The target was the LexA repressor from Microbulbifer.

Target sequence: MKLSPLYGHGVACGFPSPADDHKEAALSLDEHLISKPAATFMARANGDSMMGLGIFDKDLLIVDRSLTPAHGDVVVVALDGQLTCKVLDQQQGRLLSANDDYAPIPIWEGQELIVEGVVKASVRYHRPR

Starting minibinder sequence: SNNEVEIVQELNFESEEQKELFEKIQKKLEKIVKKKGRKLSDKEKEKLQEKVFDEEIKKAKNPKVVAWFKDYNLHVIMLKLRAMIKAQQ

A model of the two together, with the target as the first chain:
């Protein structure tokens, strides 16, 4: 596990404090993002259907299968033999993209929808690996 | 369309025996899917992978291997197996 500092008030230009009272606890991204490691998996988003929520092509998704999906959650679901990322609309019984170019997908009565988990966070890389 | 989500979590086998069991399950699924010769629904894929997984785990004799599959990595294993079934279509 690799620790990285987290700055509580943003990065400022200025003098260092003569005491360590401004020192912040180290942050592990696993501990910050993954509260239940045994119930969490990572996936990569492809395409542009979720751009309206800041999820772009090749972003990393942190998916938690221990969460009960609720209205408005971003979920990973099985559709047409593939996994995809959608917004769950429990009020109207449909799956939404966060992109106006994609029509809502109704959840028909009796349809067995497989929700693989709730997306808790995404990670966008600004440099290629 | 190309709006898919891909599983990127790696399985970190701790022994050759774990790897051999995973590959045995994978090959058995590939053979069954090829024999069916049609596209499976998402529920059919889920039921098939559960059936084959349970059958092969019951045959496994080493409790440490069984525990690794059931208690530590089960969800990721199942997602990777389902992705493999999809690739057979």
């Amino acid at each position: 596990m690799k620790l990285s500092p987290l700055y509580g008030h943003g990065v400022a230009c200025g003098f260092p404090s003569p005491a360590d009272d401004h020192k912040e606890a180290a942050l592990s991204l696993d501990e910050h993002l993954i509260s239940k490691p045994a119930a969490t998996f990572m996936a990569r988003a492809n395409g542009d259907s979720m751009m309206g929520l800041g999820i772009f092509d090749k972003d990393l998704l942190i998916v938690d299968r221990s969460l009960t999906p609720a209205h408005g959650d971003v979920v990973v679901v099985a559709l047409d033999g593939q996994l995809t990322c959608k917004v769950l609309d429990q009020q109207q019984g449909r799956l939404l993209s966060a992109n106006d170019d994609y029509a809502p997908i109704p959840i028909w009565e009796g349809q067995e929808l497989i929700v693989e988990g709730v997306v808790k966070a995404s990670v966008r890389y600004h440099r290629p690996r | 369309s190309n709006n898919e989500v891909e599983i990127v979590q790696e399985l970190n086998f701790e022994s050759e025996e774990q790897k051999e069991l995973f590959e045995k399950i994978q090959k058995k699924l590939e053979k069954i899917v090829k024999k069916k010769g049609r596209k499976l629904s998402d529920k059919e894929k889920e039921k098939l992978q559960e059936k084959v997984f349970d059958e092969e785990i019951k045959k496994a004799k080493n409790p440490k291997v069984v525990a690794w599959f059931k208690d530590y990595n089960l969800h990721v294993i199942m997602l990777k197996l389902r992705a493999m079934i999809k690739a057979q279509q």

All structures and binding effects described here came from computed models of the complex and were not measured.

The first variant, E4Q/E6I, was predicted to underperform the starting design, which served as the initial reference. Both positions lay on the binder's strand, where E4 had paired its backbone with target N46 and hydrogen-bonded to target Q82, and E6 had held target R44 through backbone pairing and a salt bridge. The variant could not be placed reliably on the target. Losing the acidic partner of R44 was a plausible cause, but neither substitution was tested alone.

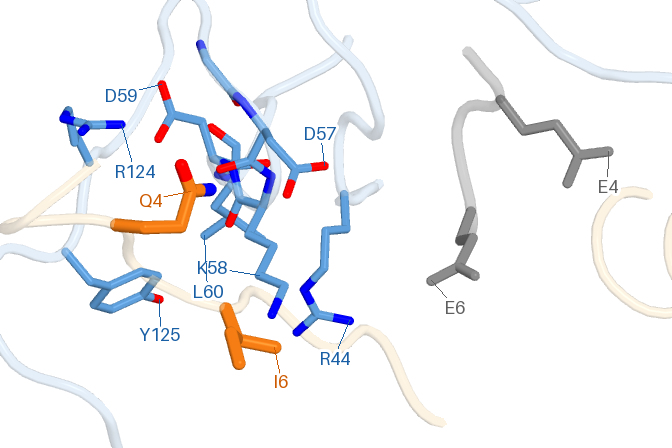
E4Q/E6I laid onto the reference pose near target R44, D59 and L60, with old side chains in gray, new ones in orange and target residues in blue. Each close-up shows one of several predicted models, with close polar atoms joined by dashes; the text counts only contacts that most of the models share.

Predicted affinity was maintained after E4D/V5I, and the reference stayed the same. The shorter D4 kept the backbone pairing with target N46 and hydrogen-bonded to that residue, but no longer reached target Q82. Binder V5 had nestled among target L61, V76, L83, T84 and C85; I5 gave up L61 and C85, picked up A43 and still paired with the L83 backbone. This largely hydrophobic pocket appeared to accept either β-branched side chain.

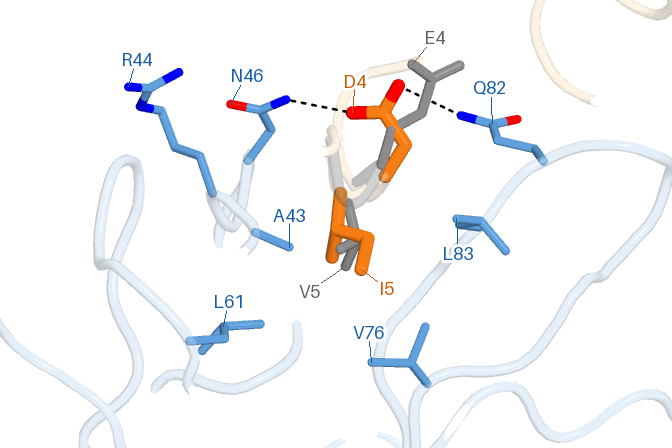
E4D/V5I with target A43, N46, L61, V76, Q82 and L83.

D42E/K86G seemed not to matter for modelled binding and was not kept. On the binder's second helix, E42 preserved the aspartate's contact with target A78 and its hydrogen bond to the target G81 backbone, while also reaching target I114. On the third helix, binder K86 had rested against target G81 and Q82, whereas glycine only grazed G81. Either the lysine contributed little or the two substitutions offset each other.

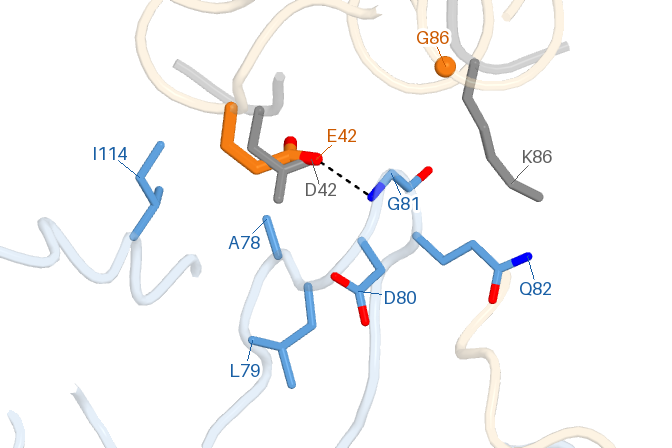
Binder substitutions D42E/K86G with target A78, G81, Q82 and I114.

V8E/V76W was computed to be affinity-reducing. Binder V8, in the loop after the strand, had paired its backbone with target M42 and lain against target M42, A43 and R44. Binder V76, on the third helix, had only brushed target F41. No dependable bound arrangement emerged for the variant. A charge at a closely packed position or a bulky ring at the edge of the interface could each have been responsible.

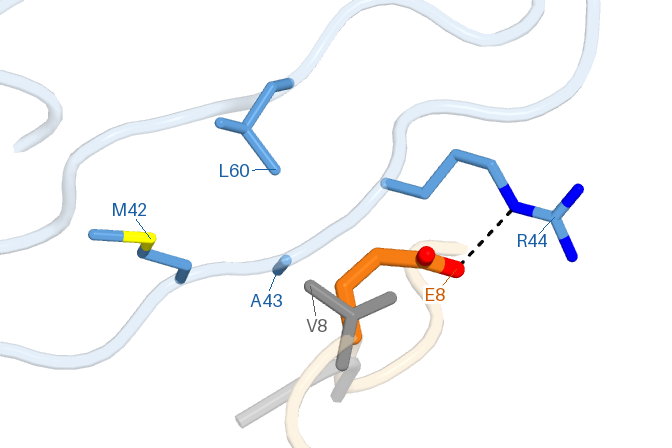
V8E with target M42, A43, R44 and L60.

D42I yielded a binder expected to grip the target about as firmly as the reference, so the aspartate stayed. Isoleucine lost the hydrogen bond to the target G81 backbone but made contact with target A78, G81, E112 and I114. Elsewhere, binder K86 gained a hydrogen bond to that same backbone, and binder E46 came close to the like-charged target E116. The added packing may have roughly balanced the polar costs.

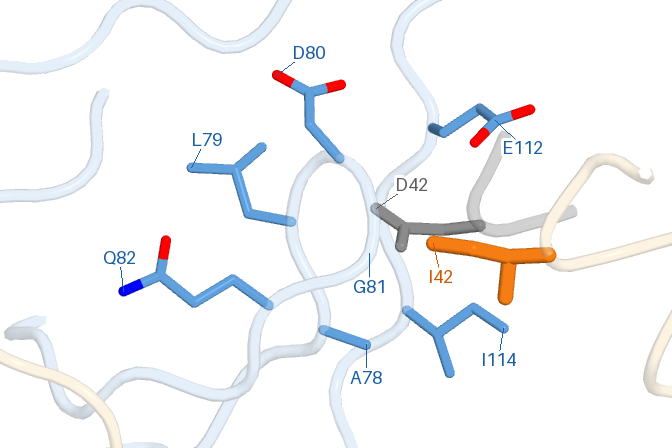
D42I with target A78, G81, E112 and I114.

N3D on its own matched the reference in the predictions and was not adopted at this point. In the loop before the binder's strand, N3 had hydrogen-bonded to target Y102, T84 and the D48 backbone. D3 lost Y102, kept the other two and added hydrogen bonds to target S49. Its carboxylate also sat near the negative charge of target D48, which may have cancelled any benefit.

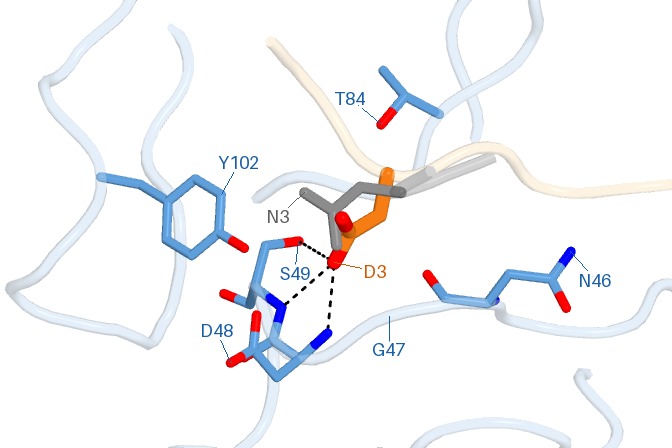
N3D with target N46, G47, D48, S49, T84 and Y102.

Computed affinity decreased following N3F/D42F. Both original binder residues had used small polar side chains to hydrogen-bond with target loops, N3 at D48 and Y102, and D42 at G81. Phenylalanine could supply none of those bonds and needed more room. The models did not settle on a convincing complex, and the loss could not be assigned to one position.

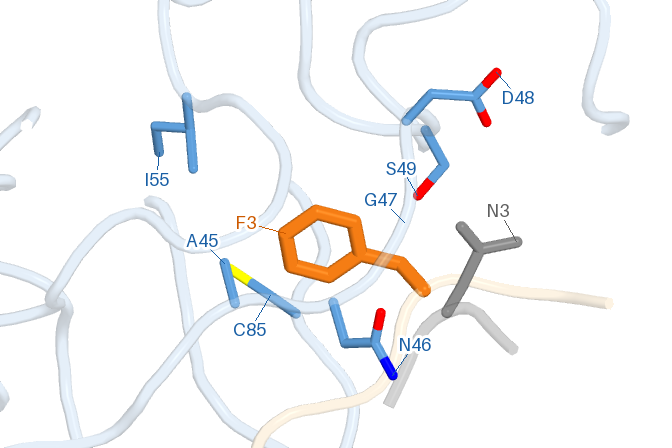
N3F with target N46, G47, D48, S49, I55 and C85.

N3D/E4F seemed to help predicted binding, and this variant became the reference. Binder D3 now formed a salt bridge with target K86 alongside hydrogen bonds to target S49 and T84. F4 gave up the glutamate's bond to target Q82 but kept the backbone pairing with target N46 and leaned against that residue. Binder N2 also gained a backbone hydrogen bond with target G47, extending the pairing. Since N3D alone had been neutral, the gain probably required F4, either for its own packing or for how it positioned the aspartate.

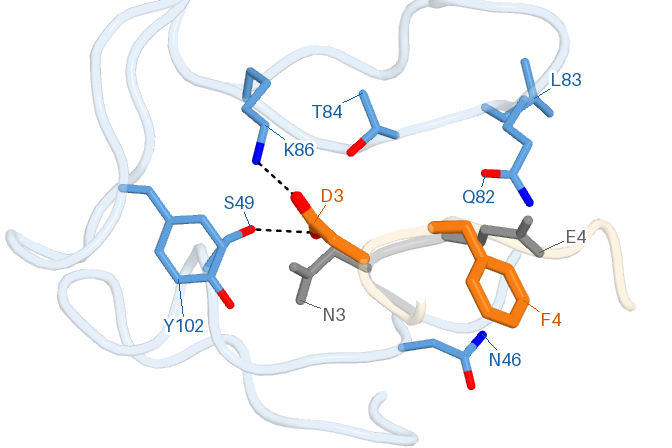
N3D/E4F with target N46, S49, Q82, T84 and K86.

K35E/E46K came out as affinity-neutral in the models and was left behind. Position 35, on the binder's first helix, had no lasting contact with the target as either residue. On the second helix, E46 had lain against target I114, which K46 only skimmed. Binder D3 gained a hydrogen bond to target T84 and F4 reached target Q82, while binder Q9 lost its backbone pairing with target M42. Neither original charge appeared essential.

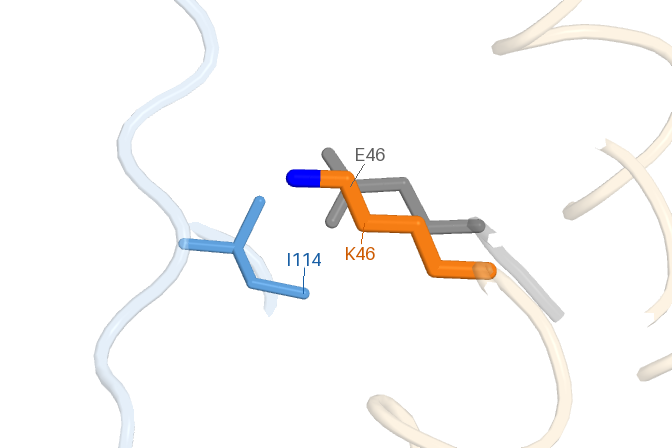
E46K beside target I114.

E20K gave a binder predicted to hold the target about as firmly as the reference, which was unchanged. Neither glutamate nor lysine at this first-helix position made a persistent contact with the target, which probably explained why reversing the charge mattered so little.

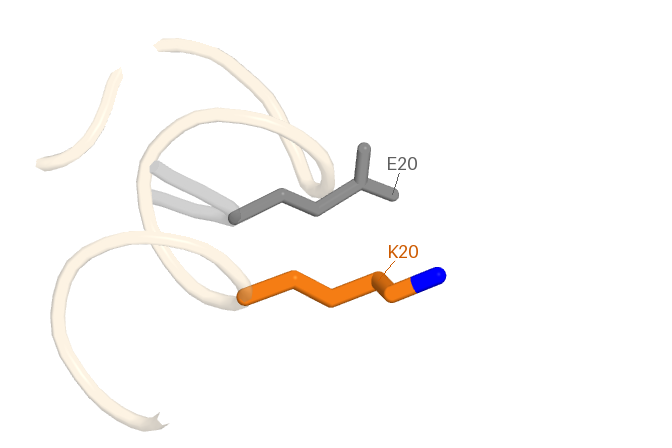
E20K, with no target residue near enough to be drawn.

H75M/K80L outperformed the reference by a wide margin in the predictions and replaced it. Both positions were on the binder's third helix. H75 had contacted target F41 and hydrogen-bonded to target R65 and the E116 backbone, whereas M75 lay lightly against target P37, A38 and T40. Position 80 had no consistent target contact before or after.

Around them, binder Y72 gained contact with target A38, Q9 with target F41, and D42 a hydrogen bond to the target D80 backbone. Binder L79 left target F41 and E116, and binder E6 lost a hydrogen bond to target N46. The pattern suggested that the helix had settled differently on the target, although this variant alone could not show which substitution was responsible.

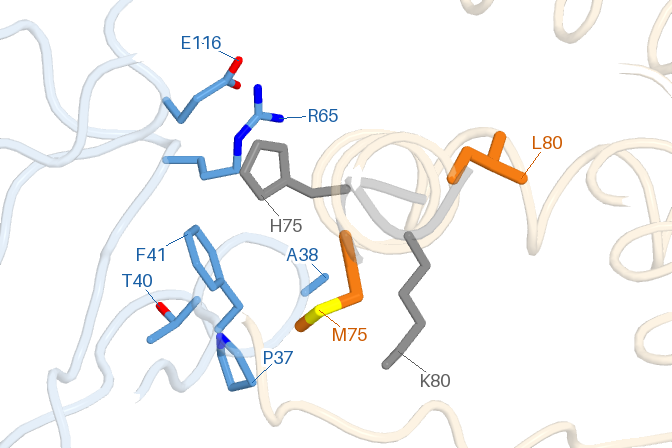
H75M/K80L with target P37, A38, T40, F41, R65 and E116.

Predicted affinity fell sharply after I7V/L81F. In the reference, I7 on the binder's strand had touched target F41 and L83, and L81 on the third helix had met target L83 and E116. The variant had no trustworthy docked position. Shortening one side chain while enlarging the other may have spoiled their shared fit around L83, though the two effects were not separated.

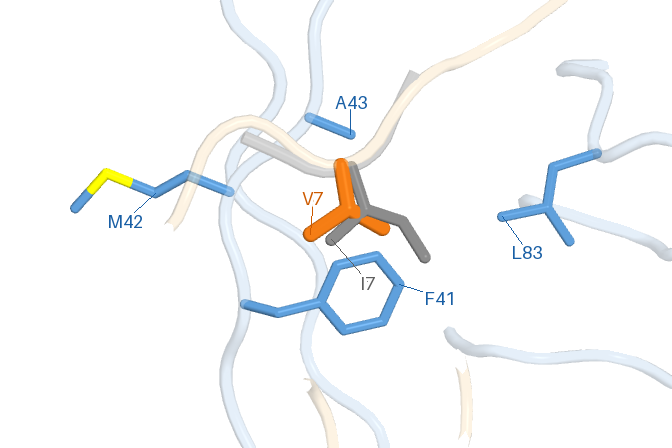
I7V with target F41, M42, A43 and L83.

M75H seemed to help modelled binding greatly, and the variant became the reference. Where methionine had made only glancing contacts, the restored histidine hydrogen-bonded to the backbone of target P37 and T40 and rested on target A38, suggesting that this exposed backbone suited a polar partner. Binder L74 gained packing against target T40 and F41 but lost a backbone hydrogen bond to target R65. Binder I7 left target F41, and Y72 left target A38.

This design differed from the N3D/E4F reference only by K80L, so that substitution accounted for the large predicted gain between them. Its own contacts offered no explanation; L80 may have acted indirectly, by changing how the third helix sat within the binder.

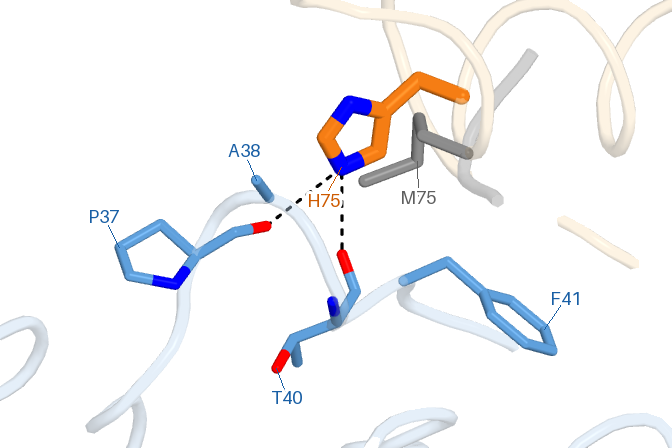
M75H with target P37, A38, T40 and F41.

D3Y was predicted to be affinity-reducing. Binder D3 had hydrogen-bonded to target S49 and T84, formed the salt bridge with target K86 and touched target Y102. Tyrosine replaced these with packing against target N46, G47, S49, M50 and C85. The added surface apparently did not repay the lost polar interactions, consistent with the earlier variant containing N3F.

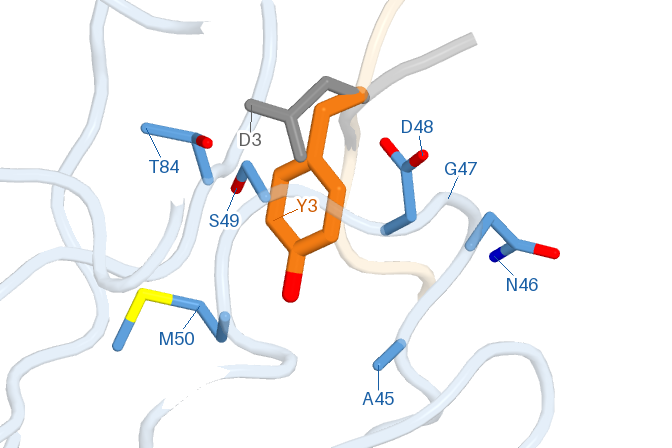
D3Y with target N46, G47, S49, M50 and T84.

M78R produced a binder expected to grip the target far less firmly than the reference. M78, on the binder's third helix, had lain against the ring of target F41, a good match for a flexible nonpolar side chain. The arginine variant could not be positioned with any certainty, so its contacts were unknown. The cost of burying a large charged group there was a likely explanation.

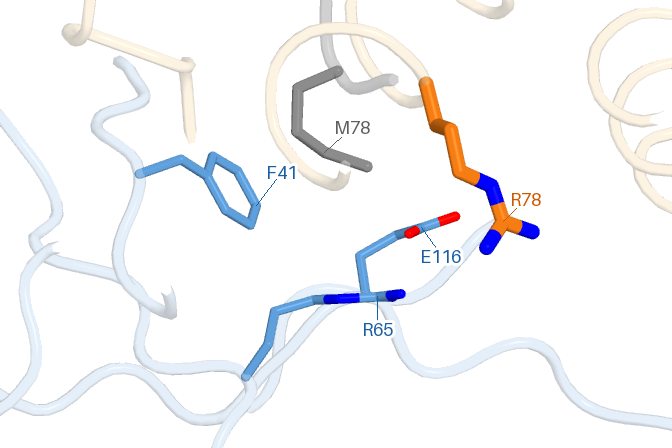
M78R laid onto the reference pose, with target F41, R65 and E116.

I85H fell far short of the reference in predicted binding. Near the end of the binder's third helix, I85 had made only faint contact with target G81, Q82 and L83. H85 engaged G81 and Q82 more closely but no longer touched L83, and binder H75 lost its packing against target A38. These modest changes did not readily explain so large a loss, although a polar ring may have disturbed the seating of the helix.

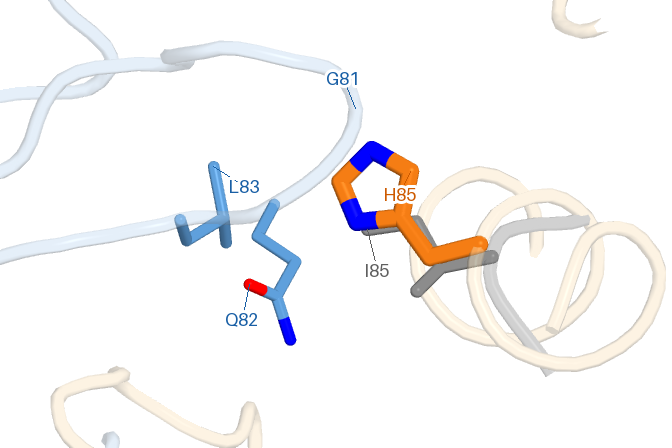
I85H with target G81, Q82 and L83.

The best design overall carried N3D/E4F/K80L, with the original histidine back at position 75. It was predicted to bind far better than the starting design, and its interface was modelled with confidence.

Final sequence: SNDFVEIVQELNFESEEQKELFEKIQKKLEKIVKKKGRKLSDKEKEKLQEKVFDEEIKKAKNPKVVAWFKDYNLHVIMLLLRAMIKAQQ

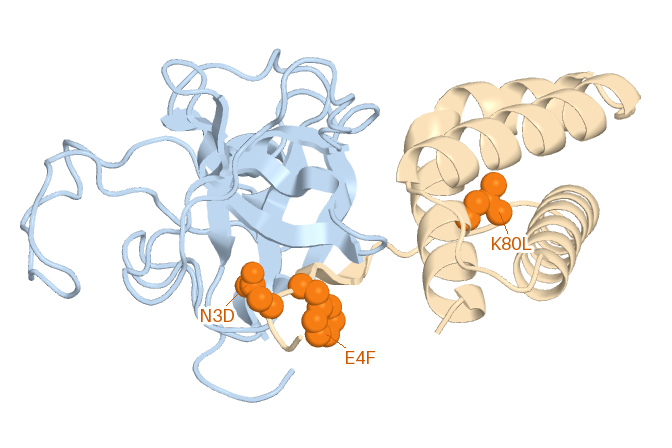
The whole final complex, with the target in pale blue, the binder in pale orange and the N3D/E4F/K80L side chains as orange spheres.

The predictions favored a binder whose strand and adjoining loop paired their backbone with target M42, R44, N46 and L83. Along this segment, the best combination was an aspartate at binder position 3 for target S49, T84 and K86, together with a phenylalanine at 4 against target N46. A β-branched hydrophobic residue at 5 filled the pocket around target V76 and L83. Binder E6 paired with target R44, while I7 and V8 supplied nonpolar packing, though the evidence for keeping these three came only from double substitutions.

On the binder's third helix, the models favored histidine at 75 for the target P37 and T40 backbone, nonpolar L74 and M78 on target F41, L81 on target L83, and isoleucine at 85. Leucine was strongly preferred to lysine at 80 despite making no steady contact. Binder positions 20, 35, 42, 46 and 86 tolerated some changes without benefit. The predictions argued against an aromatic residue at 3, arginine at 78 and histidine at 85, and against the pairs E4Q/E6I, V8E/V76W and I7V/L81F.